# Mutations at the interface of a minibinder with SdhE

A methionine on a target helix lay at the heart of the site, among hydrophobic neighbours and ringed by charged side chains. The target was the FAD assembly factor SdhE from Rhodospirillaceae, and the binder was an 83-residue miniprotein. All structures and outcomes described here were computed, and none was tested experimentally.

Target sequence: MDLAALPPRRKRTLYRAQHRGMKEADIFIGAFAVDRLETMTDDQHDRFEALLEEHDADIMDWIMGRAEPPVAYRTDVMDMLRTFKLHP

Starting design: MLREFIRSKYDRLKEEEESEGPSYYAGHLIYLDAIQTIRQDYPERADELLALVKFVRDSRLSDREYIRSYIEDFEKMLRVLDR

Folding the sequences together gives this model.
């Protein structure tokens, strides 16, 4: 990822994804943002940004399949998160 | 199978817990990867096993305390699989 090329709003989103306060969320959502944020469409970025307003434990439950997300978050971005793989 | 997979991850997490200078990042990766694998590769048992998962809600826990919580989740899963 080229940080210098990110618009300021997307840099802010990257920071928010990386600094959640819940270790699992910092690692997973942060890594996802590093991998995908630069190439998201503006609509995808809007959806991702809105998702980041939710509580970390809820987001992680939705990503990992412990609960179904609310209809508003059943989006292509959620599908991307659910298929994203961390590497050992 | 499934029991051997979970036991292997449990053993790796126990090694991380016992380490004196660990990369606790590895423990978080082991845990998250295991959860994804259960959901994707063992869908018939996923609902039952993933209901036992507890994402820690307190950011003030140490990395060692997080690893301990992960170990407890896997202990619960192993007990369910052993019936």
């Amino acid at each position: 990822m080229d940080l210098a090329a990110l618009p300021p709003r997307r840099k802010r989103t990257l920071y928010r994804a990386q600094h959640r306060g819940m270790k699992e969320a910092d690692i997973f959502i942060g890594a996802f943002a590093v991998d995908r944020l630069e190439t998201m469409t503006d609509d995808q970025h809007d959806r991702f940004e809105a998702l980041l307003e939710e509580h970390d434990a809820d987001i992680m439950d939705w990503i990992m399949g412990r609960a179904e997300p609310p209809v508003a978050y059943r989006t292509d971005v959620m599908d991307m998160l659910r298929t994203f793989k961390l590497h050992p | 199978m499934l029991r051997e997979f979970i036991r292997s991850k449990y053993d790796r997490l126990k090694e991380e817990e016992e380490s004196e200078g660990p990369s606790y990042y590895a423990g978080h990766l082991i845990y998250l990867d295991a959860i994804q694998t259960i959901r994707q590769d063992y869908p018939e048992r996923a609902d039952e096993l993933l209901a036992l998962v507890k994402f820690v809600r307190d950011s003030r826990l140490s990395d060692r305390e997080y690893i301990r919580s992960y170990i407890e989740d896997f202990e619960k899963m192993l007990r369910v699989l052993d019936r």

Each candidate was made from the incumbent, the best design so far, and compared with it. Mutations were carried forward only when a candidate became the incumbent. Mutated residues always belong to the binder.

## Helix 2 and the surrounding contacts

The first candidate changed Leu32 to Pro and Ile35 to Met. Leu32 had packed against target Glu24, Ile27 and Leu86, and Ile35 against Met64. The variant's predicted affinity decreased sharply. No reliable binding arrangement emerged. Proline probably disrupted helix 2, although the methionine's contribution could not be separated.

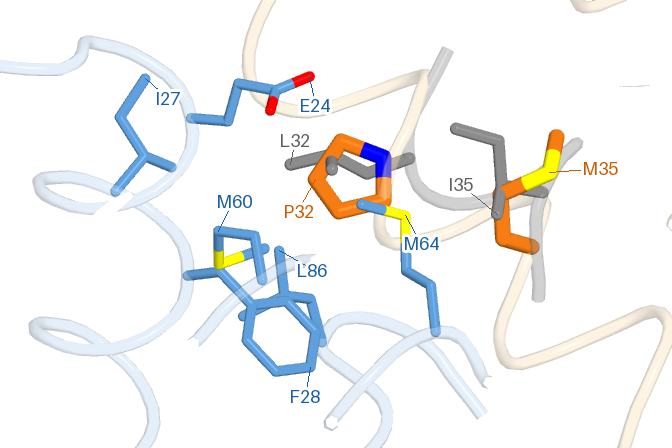
Leu32 to Pro and Ile35 to Met near target Glu24, Ile27, Met64 and Leu86, with old side chains gray, new ones orange and target residues blue. Dashes in these pictures mark polar contacts in a single prediction; a bond that most other predictions lack is treated as absent in the text.

The next combined Gln36 to Asn with Tyr66 to Val. Gln36 had lain against target Phe28 and Met64 and hydrogen-bonded to the Phe84 backbone, while Tyr66 had rested on target Lys23 and Glu24. In this variant, the modelled interaction was greatly weakened. The binder could not be placed with confidence, perhaps because the shorter side chains no longer reached their partners.

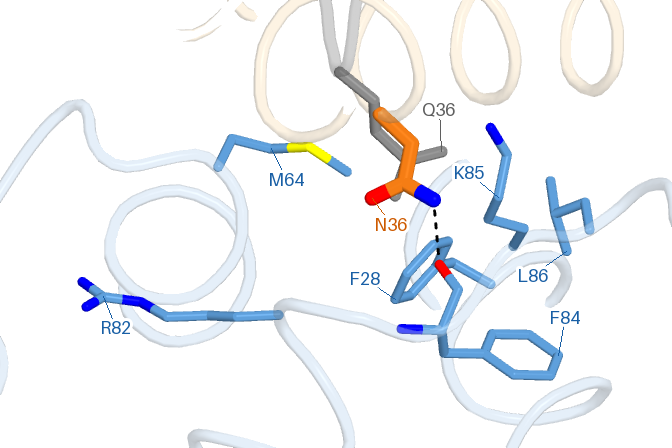
Gln36 to Asn near target Phe28, Met64 and Phe84.

Leu50 to Arg was paired with Val56 to Glu. The Leu50 backbone had hydrogen-bonded to target Arg66, and Val56 had grazed target Met22 and Glu24. The predicted outcome was a large loss of affinity. The complex was again poorly defined. Each mutation put a charge near a like charge on the target, so repulsion was a plausible cause.

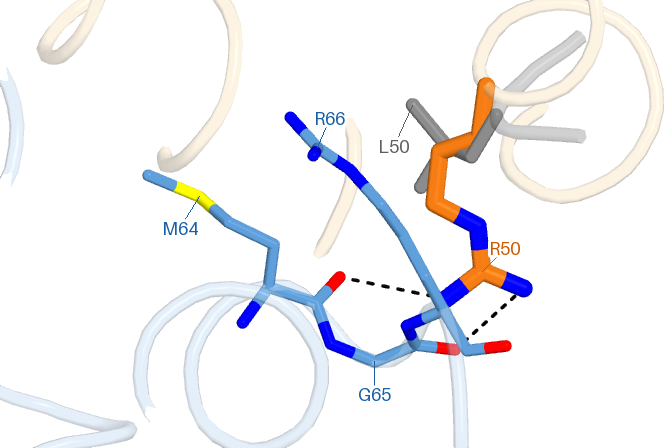
Leu50 to Arg near target Gly65 and Arg66.

Another candidate changed Leu29, which touched target Leu86, to Ile, and Tyr66, which lay on target Lys23 and Glu24, to Arg. With these mutations, the computed interaction was reinforced, and the candidate became the incumbent. Ile29 kept the Leu86 contact. Binder Arg66 still packed on Lys23 and formed a salt bridge with Glu24, the likelier source of the gain, though neither mutation was tested alone.

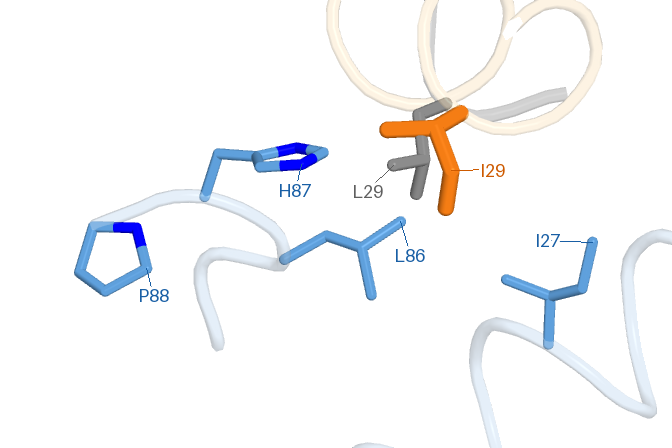
Leu29 to Ile near target Ile27, Leu86 and His87.

Ile35, which rested on target Met64, was then changed to Trp. The variant's predicted affinity decreased. Trp35 still touched Met64, but binder Val53 lost its packing against target Arg66, suggesting that the bulky ring displaced the neighbouring loop.

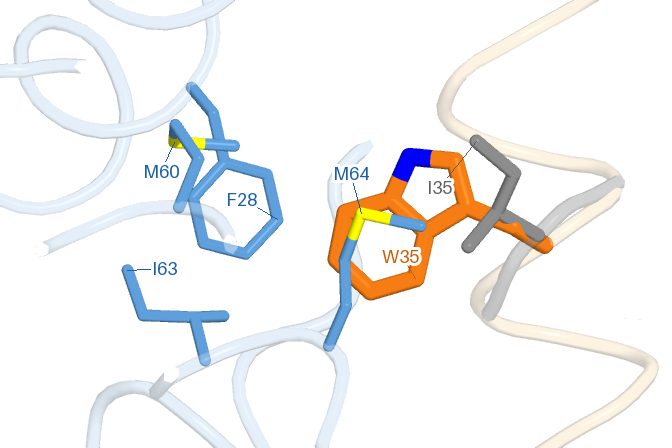
Ile35 to Trp near target Phe28, Ile63 and Met64.

## The Lys23 and Glu24 edge and the Leu86 loop

Ile29 to Val was tested with Asp63 to Ser. Ile29 had contacted target Leu86, and Asp63 had formed a salt bridge with target Lys23. In this variant, the modelled interaction was preserved, and the incumbent stayed. Val29 touched His87 instead, and Ser63 made no consistent contact. The salt bridge thus appeared dispensable.

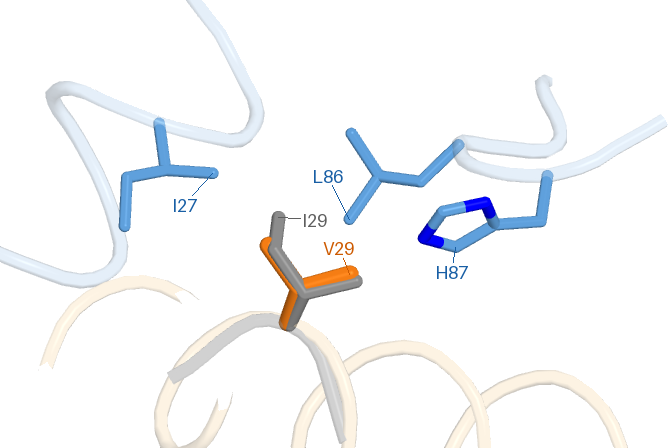
Ile29 to Val near target Leu86 and His87.

A further candidate changed Phe55 to Trp and Tyr70 to Trp. Phe55 had sat among target Met22, Glu24, Met60, Met64 and Arg66, and Tyr70 had packed on and hydrogen-bonded to Glu24. The predicted outcome was a loss of affinity. Trp55 gave up Arg66 but gained a hydrogen bond to target Asp61, whereas Trp70 only brushed Glu24. Binder Leu32 also left target Ile27. Removal of the tyrosine's hydrogen bond may have outweighed any benefit at position 55.

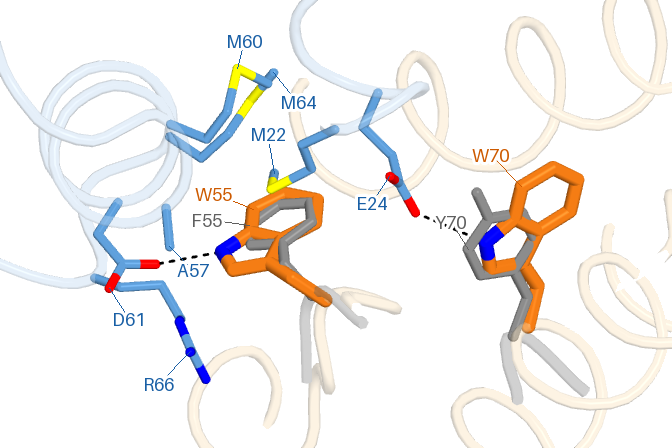
Phe55 to Trp and Tyr70 to Trp near target Met22, Glu24, Met60, Asp61 and Met64.

Asp33 to Lys was combined with Ala51 to Thr. Asp33 had scarcely reached target His87, and the Ala51 backbone had hydrogen-bonded to target Arg66. These mutations left the computed interaction undisturbed and were not retained. Lys33 packed on target Leu86 and bonded to its backbone, while Thr51 lost the bond to Arg66, so the effects may have cancelled.

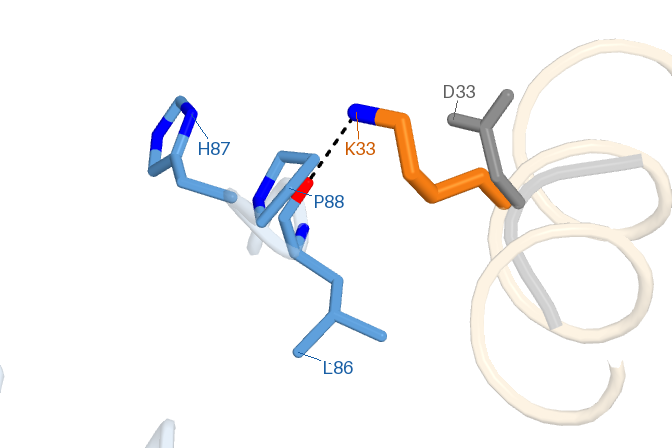
Asp33 to Lys near target Leu86, His87 and Pro88.

Leu32 to Gln was next paired with Gln36 to Ser. Leu32 had packed on target Glu24, Ile27 and Leu86, and Gln36 had spanned Phe28, Met64 and the Phe84 backbone. The variant's predicted affinity fell steeply. No dependable complex was obtained, probably because the hydrophobic patch now faced one polar and one shortened side chain.

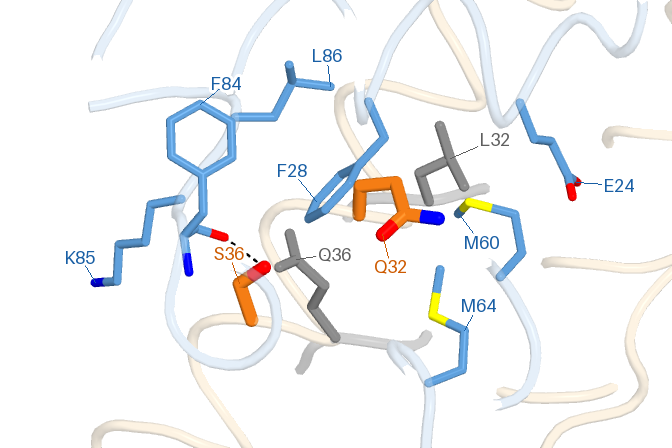
Leu32 to Gln and Gln36 to Ser near target Phe28, Met64, Phe84 and Leu86.

His28, which lay against target Lys23 and Ile27, was changed to Gly. In this variant, the modelled interaction was greatly strengthened, and it became the incumbent. Gly28 hardly touched Ile27, but binder Tyr24 now packed on both Lys23 and Ile27. The binder's Ile29 lost target Leu86, its Phe55 lost Glu24, and its Asp63 lost Lys23. Glycine usually destabilizes helices, so the gain suggested that the histidine had obstructed a better fit.

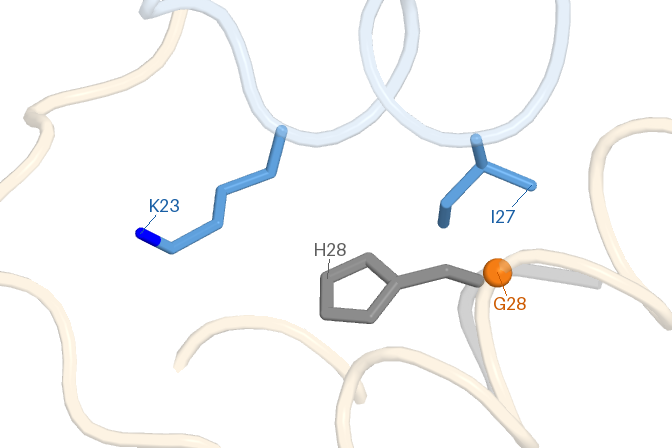
His28 to Gly near target Lys23 and Ile27.

## The binder loop and the length of helix 2

In the loop, Val56 to Pro accompanied Arg57 to Tyr. Val56 had grazed target Met22 and Ala57, and Arg57 had by then formed a salt bridge with target Glu24. The prediction was essentially no change in affinity, and the incumbent stayed. Pro56 packed on Ala57 and Tyr57 on Glu24, while binder Gln36 shifted its contacts. The new packing may have offset the lost charge pair.

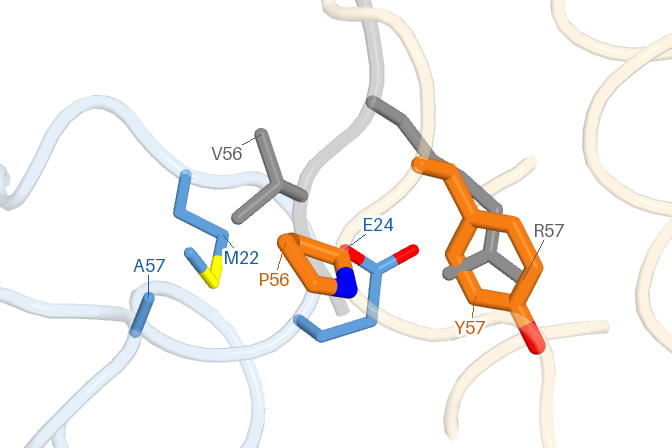
Val56 to Pro and Arg57 to Tyr near target Met22, Glu24 and Ala57.

Another candidate changed Leu32 to Met and Asp33 to Ala. Leu32 had contacted target Glu24, Ile27 and Leu86, and Asp33 had skimmed Leu86 and His87. The mutations undermined the computed interaction. Met32 kept the leucine's partners and added Phe28, and Ala33 touched Pro88, so the contacts did not explain the loss.

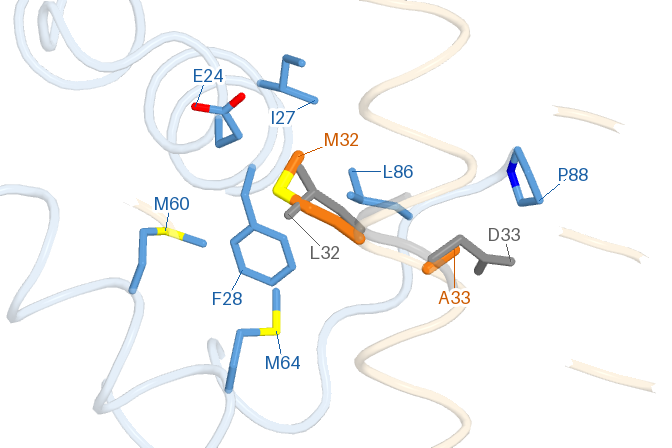
Leu32 to Met and Asp33 to Ala near target Ile27, Phe28, Leu86 and Pro88.

Gln36 to Ala was tested with Gln40 to Tyr. Gln36 had packed on target Phe28 and Met64 and bonded to the Phe84 and Leu86 backbones. Gln40 had hydrogen-bonded to target Lys85 and the Arg82 backbone. The variant's predicted affinity decreased. Ala36 made only marginal contact, and Tyr40 lay against Thr83 and Lys85. New interactions, including a salt bridge from binder Asp41 to Lys85, apparently did not replace the glutamines' hydrogen bonds.

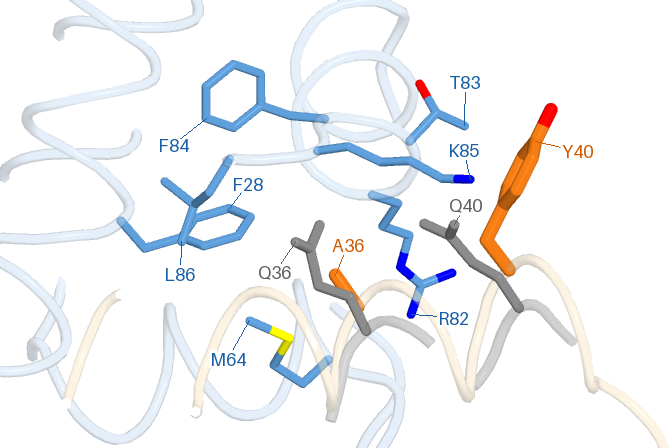
Gln36 to Ala and Gln40 to Tyr near target Phe28, Met64, Thr83 and Lys85.

Tyr25 to Gln was combined with Asp33 to Glu. Tyr25 had rested on target Ile27, and Asp33 had lightly touched Leu86 and His87. In this variant, the modelled interaction was preserved, and neither mutation was kept. Gln25 largely withdrew from Ile27, while Glu33 packed on and hydrogen-bonded to His87. These peripheral positions seemed tolerant.

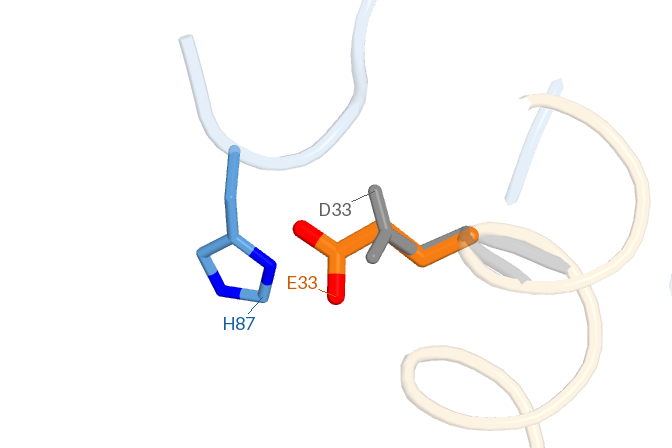
Asp33 to Glu near target His87.

Tyr24 to Val was paired with Leu50 to Val. Tyr24 had covered target Lys23 and Ile27, and the Leu50 backbone had bonded to target Arg66. The predicted outcome was no appreciable change in affinity, so the incumbent remained. Val24 retained only Lys23, suggesting that the tyrosine's packing was not the whole reason for the earlier gain with Gly28. Val50 kept the backbone bond and also packed on Arg66.

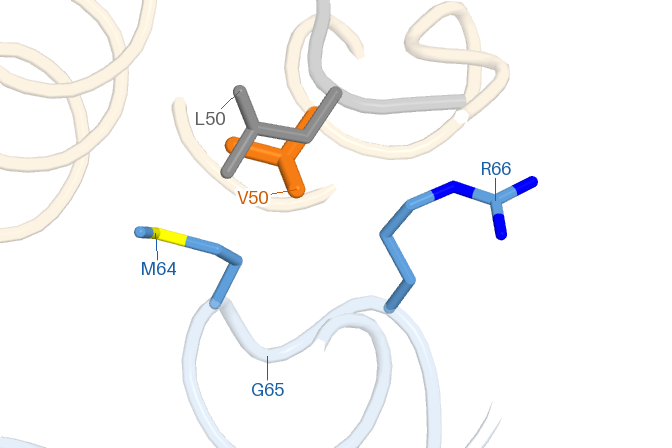
Leu50 to Val near target Gly65 and Arg66.

## Around Met64 and Lys85

Phe55 to Trp was then combined with Arg68 to Glu. Phe55 had contacted target Met22, Met60, Met64 and Arg66, whereas Arg68 had no persistent partner. With these mutations, the computed interaction was reinforced, giving a new incumbent. Trp55 packed on Met22, Glu24, Ala57, Met60 and Met64 and hydrogen-bonded to Asp61. Binder Tyr31 gained target Glu24, and Leu50 packed on target Arg66. Glu68 stayed clear of the target, making the indole the likelier cause. Unlike the earlier Trp55 candidate, this one retained Tyr70 and also carried Gly28.

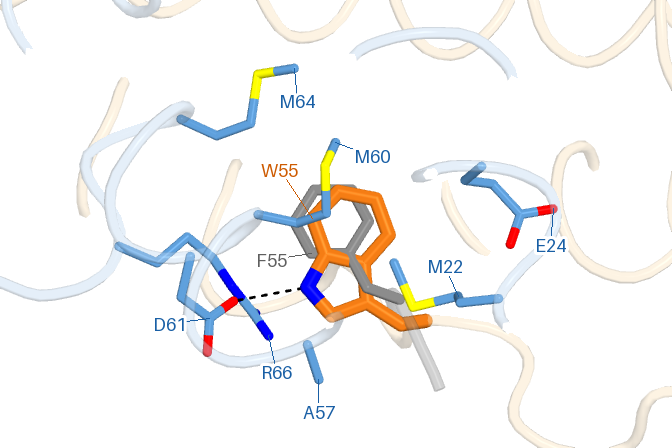
Phe55 to Trp near target Met22, Ala57, Met60, Asp61 and Met64.

Ile35 to Leu was tested with Gln40 to Asp. Ile35 had packed on target Met64, and Gln40 had hydrogen-bonded to target Lys85 and the Arg82 backbone. The variant's predicted affinity increased, and it became the incumbent. Leu35 only grazed Met64, while Asp40 formed a salt bridge with Lys85. Binder Arg39 lost its bond to the Met64 backbone and sat near the like charges of Arg82 and Lys85. The aspartate may have helped by tempering this positive cluster, although its effect was not isolated.

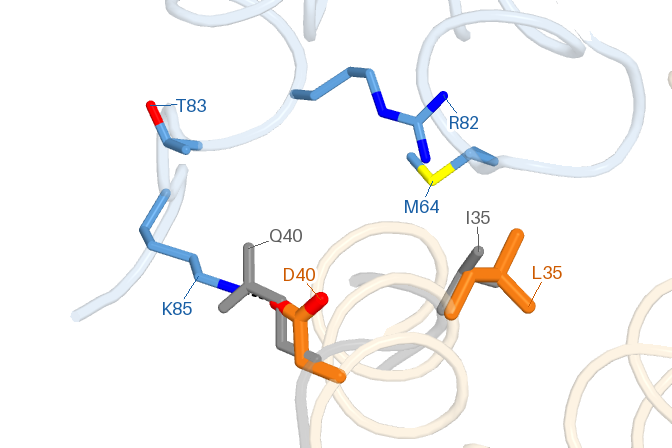
Gln40 to Asp and Ile35 to Leu near target Met64, Arg82 and Lys85.

## The assembled interface

That candidate was the best overall, with a confidently modelled interface and far better predicted binding than the starting design. It carried His28 to Gly, Leu29 to Ile, Ile35 to Leu, Gln40 to Asp, Phe55 to Trp, Tyr66 to Arg and Arg68 to Glu.

Final design: MLREFIRSKYDRLKEEEESEGPSYYAGGIIYLDALQTIRDDYPERADELLALVKWVRDSRLSDRERIESYIEDFEKMLRVLDR

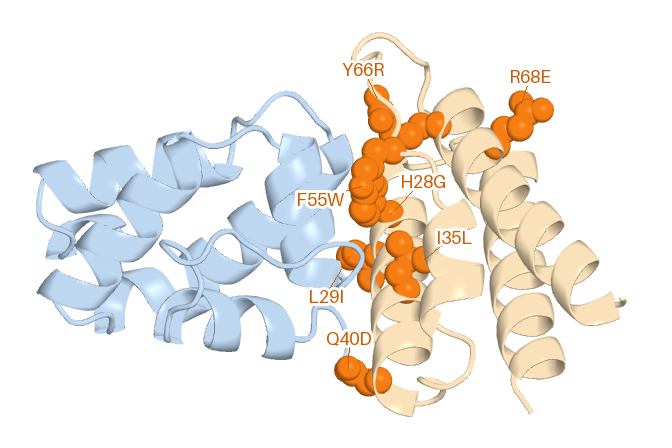
The whole final complex, with the target pale blue, the binder pale orange and side chains that differ from the start as orange spheres.

The predictions favored a binder with Leu32 against target Ile27, Met64 and Leu86, and Gln36 reaching across Phe28 to the Phe84 backbone. Every candidate that replaced either fared worse, though always with a second mutation. They also favored a large aromatic at position 55 among the target methionines, ideally one able to bond to Asp61. Target Glu24 was best served by binder Arg66 and Tyr70, target Lys85 by an acid at position 40, and target Arg66 by the binder backbone at positions 50 and 53. The clearest single preference was for glycine over histidine at position 28. The predictions disfavored tryptophan at position 35 and, less directly, proline within helix 2, shorter side chains at position 36, and like charges facing target Arg66 or Glu24.